Substitutions in an antibody Fv modelled against a polymerase beta nucleotidyltransferase domain-containing protein

The target is a polymerase beta nucleotidyltransferase domain-containing protein, or one domain of it: MKVQDYKFYNDLISQIVVEEVWLFGSRARNDNQDRADIDLAIVCHNATTKDWLKLQEIVDNADTLLKIDCIRLDELEDSSDLKLSIIREGVKLYERS

The starting Fv, with its heavy chain (HC) and light chain (LC) each numbered sequentially, is: VH: QVQLQESGPGLVKPSQTLSLTCTVSGYSISRGLNVNWIRQHPGKGLEWIGYIAYSDRTLYNPSLKSRVTISRDTSKNQFSLKLSSVTAADTAVYYCARMNNYGLYWGQGTLVTVSS VL: DVVMTQSPLSLPVTLGQPASISCRSSQSLVSSFGSSRLEWFQQRPGQSPRLLIYGVSSRASGVPDRFSGSGSGTDFTLKISRVEAEDVGVYYCYQASEDTATFGQGTKLEIK

The two are predicted to dock like this:
């Protein structure tokens, strides 16, 4: 079952502040420990603190037994190893047109 | 604070349907809440029964799938478990639990005894 | 079906000594989205279970650092560096997939 097949994904991308959603792996985190079964990164430059808390609630309540971790990609420094790895090796699931 | 509480009959006769309710307080399940049903036989370990998501997506333990139905009722803020054709082997403490976030909300459990 | 096998099933430990619990899965715990993660639950006498470890090695909120998890593939371990009286209870490993979830049989930890 793909991430796009879950209801939470549709709820997530329906939020107007969401510009992009990326799927990435533990390799991009550059550590030796798995944190979640699914790692998502969200681009949402105009999101307020309240908007971000809403996005986190949607992910936290995802309709799956799997654990999902979610980070805010636009708040990472452009030079950060994590951001560069996500952009280079991740899969962009969504981009607002 | 989110709280879950199981309720139902403590005694069920063999061949009948066991029916339990998980009542949620402190959170509207229509906002998004997923629940697992888990049971624990007397003096034994935990057994996962199944799961229902806020999307109504359900998953069941393959060993119980033919006899189990999990549902929700948003107007009552409740989840339900039905287990058909029960035998003494279904005697257990039954729990409803939210297990998918870093906060953990288990009900206190309710003992169901299957006996003539 | 994924079978989770714990060893030992009964674990008497002297207060202050280390304890180690093994969990073996019948299949790799890797999901279609990436690495699957194994969890550990603790159930104290008369209480509902609580989450101890998620993602193989991450401690849940409020769990003391004397608890640690490790492992990969099909073999996983929960360790308690120094057992305290409050650690008495039953410990379960747990896996979840896209389709099912499974608990191990449980390991009863007792102070001897």
């Amino acid at each position: 079952m793909k991430v796009q097949d879950y209801k939470f994904y549709n709820d997530l991308i329906s939020q107007i502040v969401v510009e992009e959603v990326w799927l990435f792996g533990s390799r991009a985190r550059n550590d030796n420990q798995d944190r979640a079964d699914i790692d998502l990164a969200i681009v949402c430059h105009n999101a307020t603190t309240k908007d971000w808390l809403k996005l986190q609630e949607i992910v936290d309540n995802a309709d799956t037994l799997l654990k999902i971790d979610c980070i805010r990609l636009d708040e990472l420094e452009d030079s950060s190893d994590l951001k560069l790895s996500i952009i280079r090796e991740g899969v962009k699931l969504y981009e607002r047109s | 604070q989110v709280q879950l509480q199981e309720s139902g009959p403590g005694l069920v006769k063999p061949s009948q349907t066991l029916s339990l309710t998980c009542t949620v307080s402190g959170y509207s399940i229509s906002r998004g809440l997923n629940v697992n049903w888990i049971r624990q036989h007397p003096g034994k370990g935990l057994e996962w029964i199944g799961y229902i998501a806020y999307s109504d997506r359900t998953l069941y333990n393959p060993s119980l799938k033919s006899r189990v139905t999990i549902s929700r009722d948003t107007s009552k803020n409740q989840f339900s478990l039905k287990l058909s054709s029960v035998t003494a082997a279904d005697t257990a403490v039954y729990y409803c639990a939210r297990m998918n976030n870093y906060g953990l909300y288990w009900g206190q459990g309710t003992l169901v005894t299957v006996s003539s | 079906d994924v079978v989770m096998t714990q060893s030992p099933l009964s674990l008497p430990v002297t207060l202050g000594q280390p304890a180690s619990i093994s969990c073996r899965s019948s299949q790799s715990l890797v999901s279609s989205f990436g690495s699957s993660r194994l969890e550990w639950f603790q159930q104290r006498p008369g209480q509902s279970p609580r989450l101890l470890i998620y993602g193989v090695s991450s401690r849940a909120s409020g769990v003391p650092d004397r608890f640690s998890g490790s492992g990969s593939g099909t073999d996983f371990t929960l360790k308690i560096s120094r057992v305290e009286a409050e650690d008495v209870g039953v410990y379960y490993c747990y896996q979840a997939s896209e389709d099912t979830a499974t608990f191990g049989q449980g390991t009863k930890l007792e102070i001897k």

Every structure here is computed, and every statement about binding is a prediction drawn from the modelled interface rather than a measurement.

The first mutant is LC F33R, in CDR-L1, where the phenylalanine lies against target K2, V3, Y6, I38 and L66. By the model, it is more likely to bind than the starting Fv, and it becomes the current lead. The pose shifts, and the arginine rests against target F24, D39 and D69, forming a salt bridge with D69. In CDR-H3, HC M99 now meets target L65, and HC N101 and Y102 hydrogen-bond to target D60. HC Y27 loses its hydrogen bonds to target E57 and N61, and HC R98 its salt bridge to target D60. A positive side chain plausibly suits this acidic patch, though the gain may belong to the whole rearrangement.

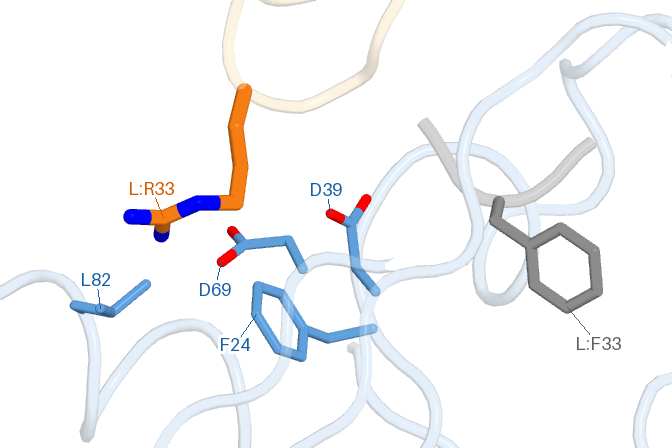
LC F33R near target F24, D39, D69 and L82, with the old binder laid onto the new pose, the old side chain gray, the new one orange and target residues blue. Each close-up shows one of several predicted models, with close polar atoms joined by dashes; only those that persist from model to model count as bonds in the text.

HC G32Y + LC S36G alters CDR-H1 and CDR-L1. The HC glycine only grazes target N61, and the LC serine has marginal contact with target D37 and K67. Binding is predicted to be more likely, so both substitutions pass into the current lead. The tyrosine lies across target E57, I58 and N61, and the new glycine hydrogen-bonds through its backbone to target D37. The ring probably covers helix surface that was left bare, while glycine may let the LC loop turn toward the aspartate. Their contributions cannot be separated.

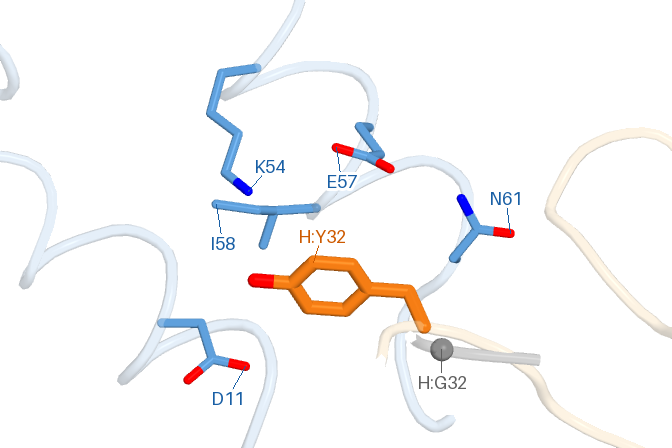
HC G32Y with target D11, K54, E57, I58 and N61.

In HC R98L + LC S35P, the CDR-H3 arginine being replaced just reaches target N61, and the CDR-L1 serine just reaches target D37. The model finds this mutant far less likely to bind, and it is set aside. Neither new residue keeps a stable contact. HC Y32 also comes away from target E57 and I58, and HC M99 from target L65. These wider losses suggest that one or both original residues support loop shape, a role easily overlooked in residues that make little contact themselves.

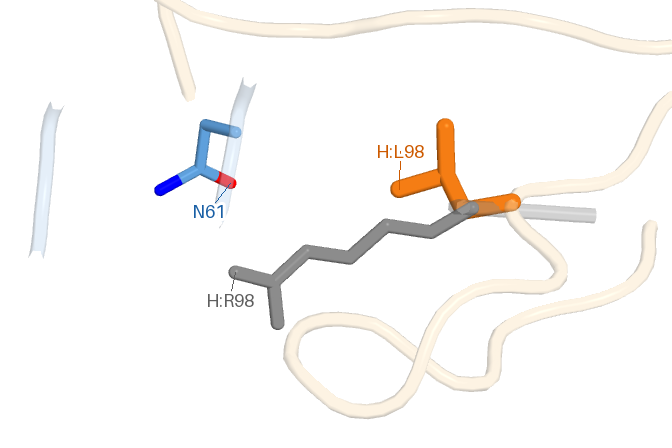
HC R98L with target N61.

LC S31T adds a methyl group to a CDR-L1 serine that brushes target D37. The mutant is less likely to bind in the model, and the current lead keeps its serine. The threonine does sit against D37, so the contacts leave the decline unexplained.

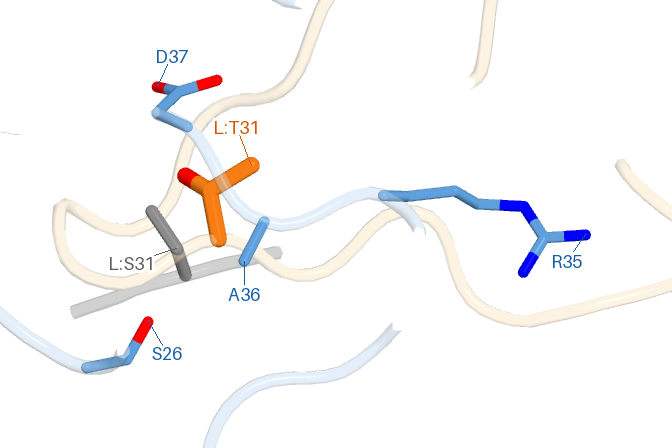
LC S31T with target S26, R35, A36 and D37.

HC Y27D + HC S55T changes a CDR-H1 tyrosine that lightly touches target E57, and a CDR-H2 serine that fits against target K7 and D63 and hydrogen-bonds to D63. The predicted likelihood of binding falls sharply, and neither substitution is kept. The model cannot place this mutant with confidence, so there are no new contacts to read. Aspartate might be repelled by target E57, or threonine might crowd the serine's site.

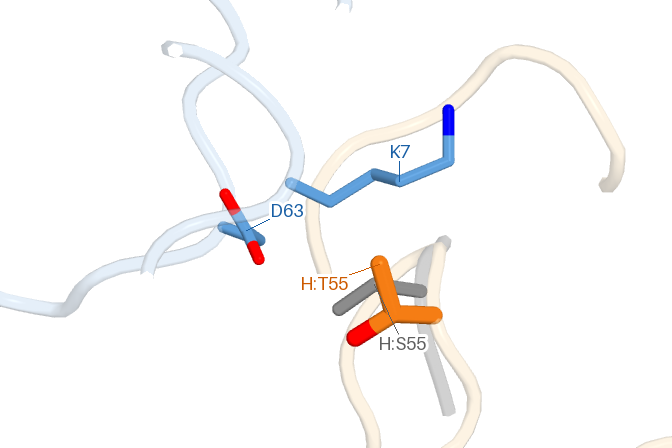
HC S55T near target K7 and D63, with the mutant laid onto the earlier design's pose.

LC D99N replaces a CDR-L3 aspartate that has no consistent contact with the target. This mutant is more likely to bind, by the model, and takes over as the current lead. The asparagine only skims target L65, and the neighbouring LC E98 comes near the like-charged target D34. The contacts do not account for the gain. Removing a negative charge may help against a surface rich in carboxylates, even without a new bond.

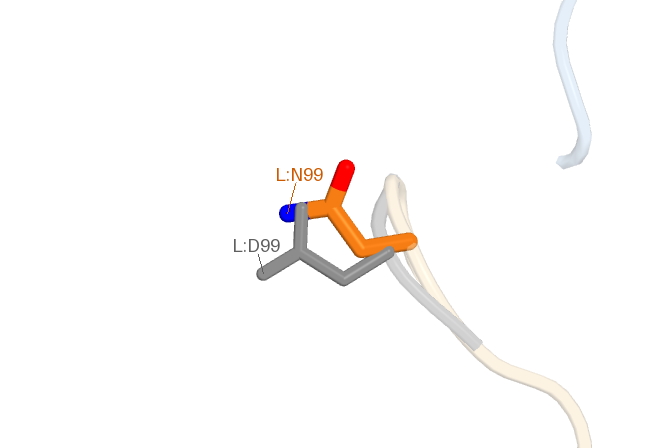
LC D99N, with no target residue near enough to be drawn.

HC N101Y acts on a closely engaged CDR-H3 residue. The asparagine lies against target D60, hydrogen-bonds to it both backbone to backbone and through a side chain, and also bonds to the backbone of target I68. The model makes binding less likely, so the asparagine stays. The tyrosine settles against target K67 instead, and LC E39 gains a salt bridge to that lysine. However, HC Y102 loses its hydrogen bond to target D60, and LC S28 and G36 lose their backbone bonds to target R35 and D37. A compact amide seems to anchor the loop in a way the ring cannot.

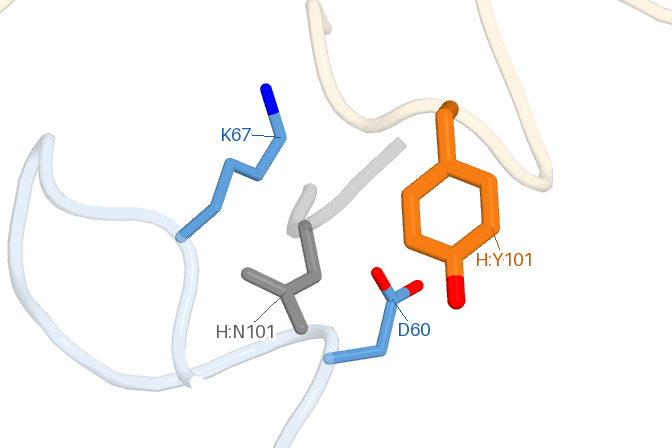
HC N101Y near target D60 and K67, with the old binder laid onto the new pose.

HC S55R returns to the serine that sits against target K7 and hydrogen-bonds to target D63, this time changing it alone. The mutant is much less likely to bind according to the model and is dropped. No reliable pose emerges. Arginine could in principle pair with D63, but it is long and would bring positive charge close to K7. Together with the earlier threonine mutant, this is consistent with a site that has little spare room.

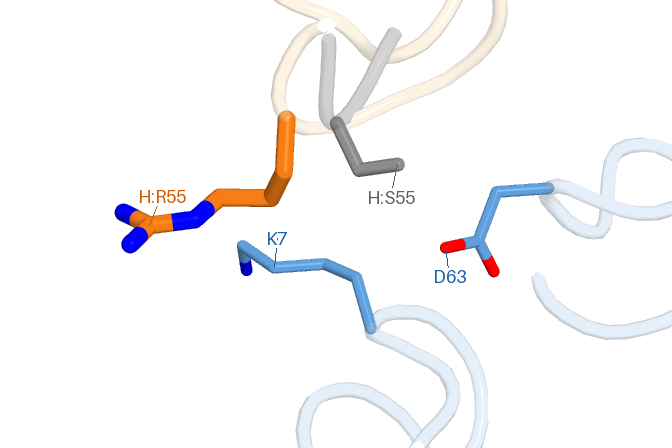
HC S55R near target K7 and D63, with the mutant laid onto the earlier design's pose.

LC G34V puts a side chain on a CDR-L1 glycine at the edge of contact with target D37. By the model, the mutant is about as likely to bind as the current lead, which is retained. The valine meets target D69, LC V2 meets target R35, and LC E98 is no longer close to target D34. The position evidently has room, but nonpolar contact with a carboxylate may be worth little.

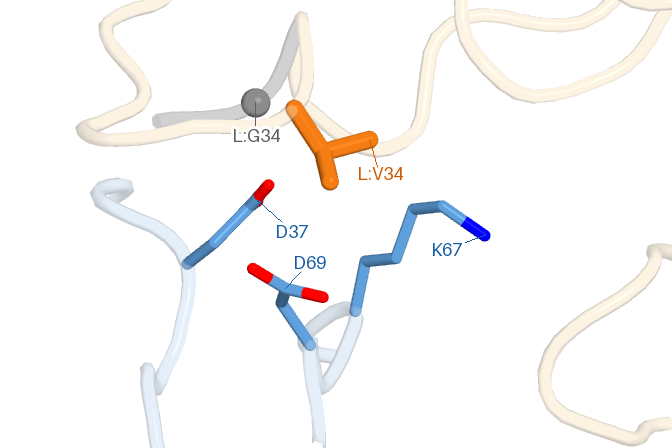
LC G34V with target D37, K67 and D69.

HC N34R replaces the CDR-H1 asparagine that hydrogen-bonds to the backbone of target N61 and A62. Modelled binding becomes far less likely, and the substitution is not taken up. The complex has no dependable pose. Bonds to a backbone demand a particular reach and angle, and arginine is probably too long to reproduce them.

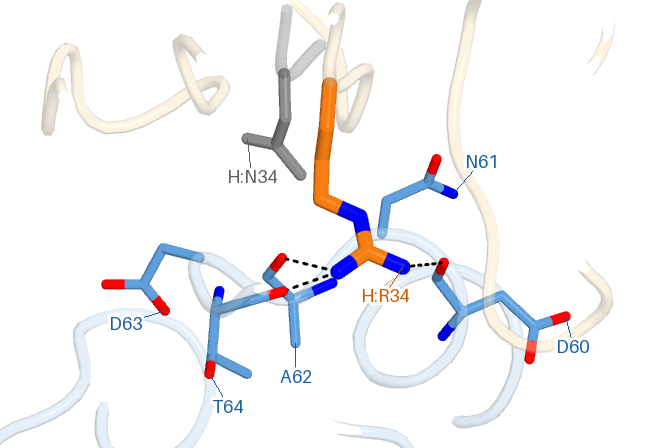
HC N34R with target D60, N61, A62, D63 and T64.

LC Q27Y + LC E98V changes two polar residues. The CDR-L1 glutamine lies along target R35 and hydrogen-bonds to it. The CDR-L3 glutamate hydrogen-bonds to target Y6 and the backbone of M1, rests on L66 and sits near D34. The pair leaves the Fv less likely to bind in the model, and the current lead stands. Tyrosine still touches target R35 and valine still touches target L66, but the hydrogen bonds at both positions disappear, as do the backbone bonds from LC S28 and G36 to target R35 and D37. Those losses probably outweigh any relief of repulsion with target D34, although neither substitution can be blamed alone.

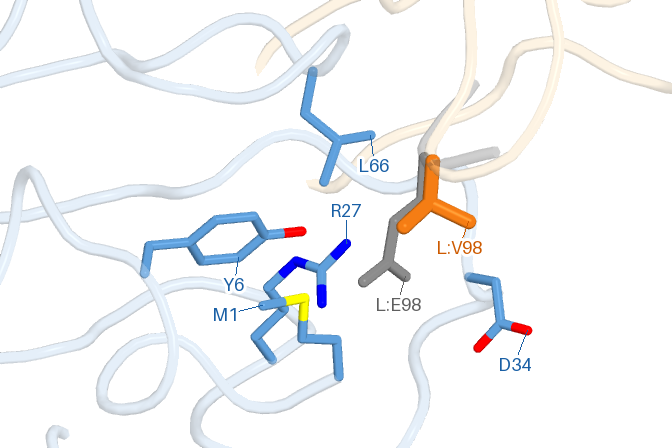
LC E98V with target M1, Y6, R27, D34 and L66.

LC R37G removes a CDR-L1 side chain that lies against target L65 and hydrogen-bonds to its backbone. Here the model predicts that binding is less likely, and the arginine is kept. The glycine makes only faint contact with target D37 and K67, and the adjacent LC G36 loses its bond to D37. HC R98 gains a hydrogen bond to target N61, which apparently does not compensate. The arginine likely serves both as a long packing surface and as a hydrogen-bond donor.

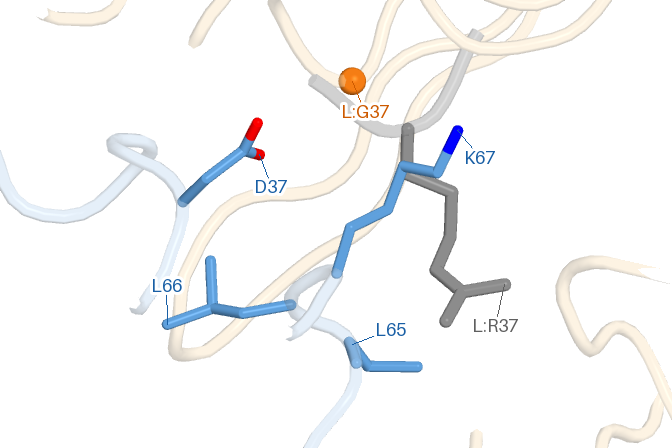
LC R37G with target D37, L65, L66 and K67.

HC N34Y tries an aromatic ring in place of the asparagine bonded to the backbone of target N61 and A62. This mutant is far less likely to bind, by the model, and is discarded. As with arginine, the placement of the Fv is uncertain. Since a charged and a neutral replacement fare alike, excess size and the loss of the amide's geometry are likelier causes than charge.

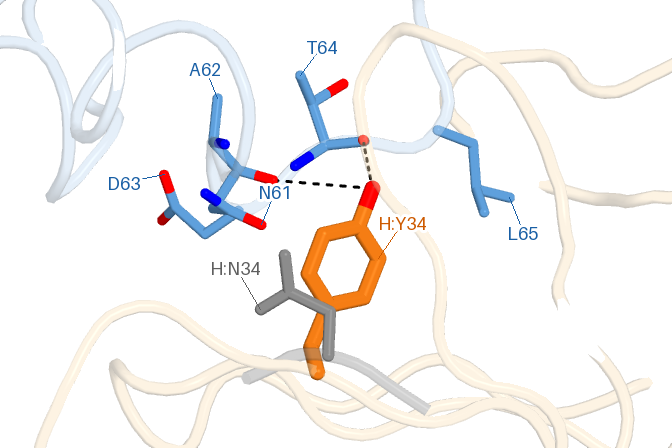
HC N34Y with target N61, A62, D63, T64 and L65.

HC Y32I + HC A53M exchanges the tyrosine spanning target E57, I58 and N61 and enlarges a CDR-H2 alanine that sits against target D63. The model's likelihood of binding drops steeply, leaving the current lead unchanged. No trustworthy pose is available to show why. Isoleucine may cover the helix less well than a flat ring, methionine may not fit beside target D63, or both may contribute.

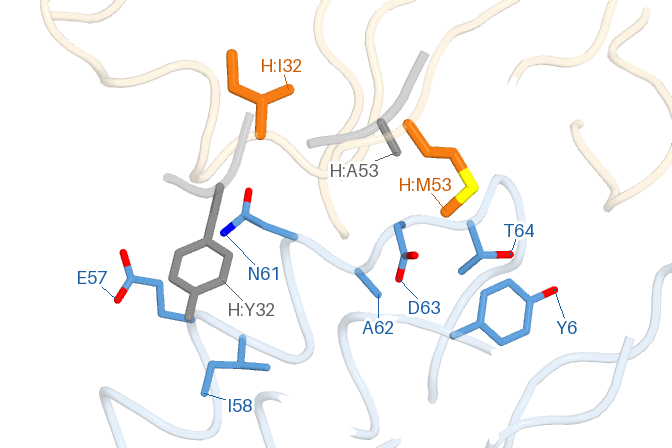
HC Y32I + HC A53M near target Y6, E57, I58 and N61 to T64, with the mutant laid onto the earlier design's pose.

HC M99Q + LC L29F changes a CDR-H3 methionine resting on target L65 and a CDR-L1 leucine in slight contact with target R35. The model judges the mutant more likely to bind, and it becomes the current lead. Glutamine preserves the contact with L65 and adds a hydrogen bond to the backbone of target T64. Phenylalanine lies against target R35, which gains hydrogen bonds from LC S25 and the backbone of LC Q27 while losing that glutamine's side chain. The backbone of LC S35 replaces LC S31 as a partner for target D37. An amide of about methionine's length and a ring beside an arginine are both plausible benefits, but neither is tested alone.

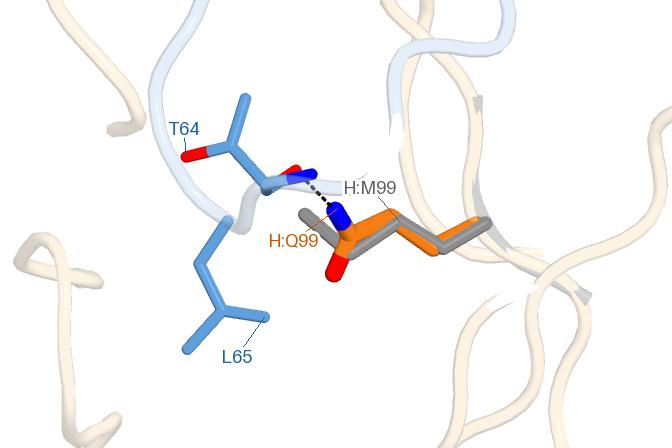
HC M99Q with target T64 and L65.

This mutant is the best design overall and, by the model, far more likely to bind than the starting Fv. Its interface is predicted with confidence, and it carries HC G32Y + HC M99Q + LC L29F + LC F33R + LC S36G + LC D99N: VH: QVQLQESGPGLVKPSQTLSLTCTVSGYSISRYLNVNWIRQHPGKGLEWIGYIAYSDRTLYNPSLKSRVTISRDTSKNQFSLKLSSVTAADTAVYYCARQNNYGLYWGQGTLVTVSS VL: DVVMTQSPLSLPVTLGQPASISCRSSQSFVSSRGSGRLEWFQQRPGQSPRLLIYGVSSRASGVPDRFSGSGSGTDFTLKISRVEAEDVGVYYCYQASENTATFGQGTKLEIK

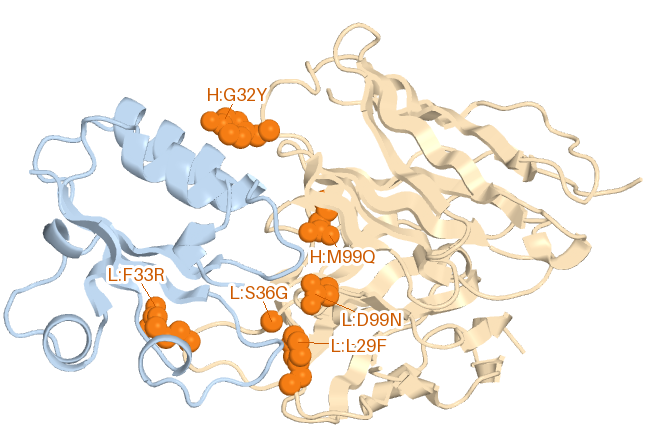
The whole final complex, with the target pale blue, the binder pale orange and the side chains that differ from the start shown as orange spheres.

Along the target's stretch from D60 to I68, the predictions favor polar side chains of the right reach, many of them bonding to exposed backbone. These include asparagine at HC 34 for target N61 and A62, asparagine at HC 101 for D60 and I68, serine at HC 55 for D63, and arginine at LC 37 for L65 and L66. Tyrosine at HC 32, on the target's E57 to N61 helix, and glutamine at HC 99, by target T64 and L65, also appear suitable, though each enters with a second substitution. HC R31, Y51, Y54 and R57 contribute contacts but are never varied.

On the LC side, the predictions favor arginine at position 33 facing target D69 and F24, and neutral asparagine over aspartate at position 99. With support only from paired substitutions, they also favor glycine at LC 36 by target D37, an aromatic ring at LC 29 against target R35, and keeping the hydrogen-bonding LC E98 by target Y6. They disfavor bulky residues at HC 34, 55 and 101, threonine at LC 31, loss of the LC R37 side chain, and changes that trade hydrogen bonds for packing alone.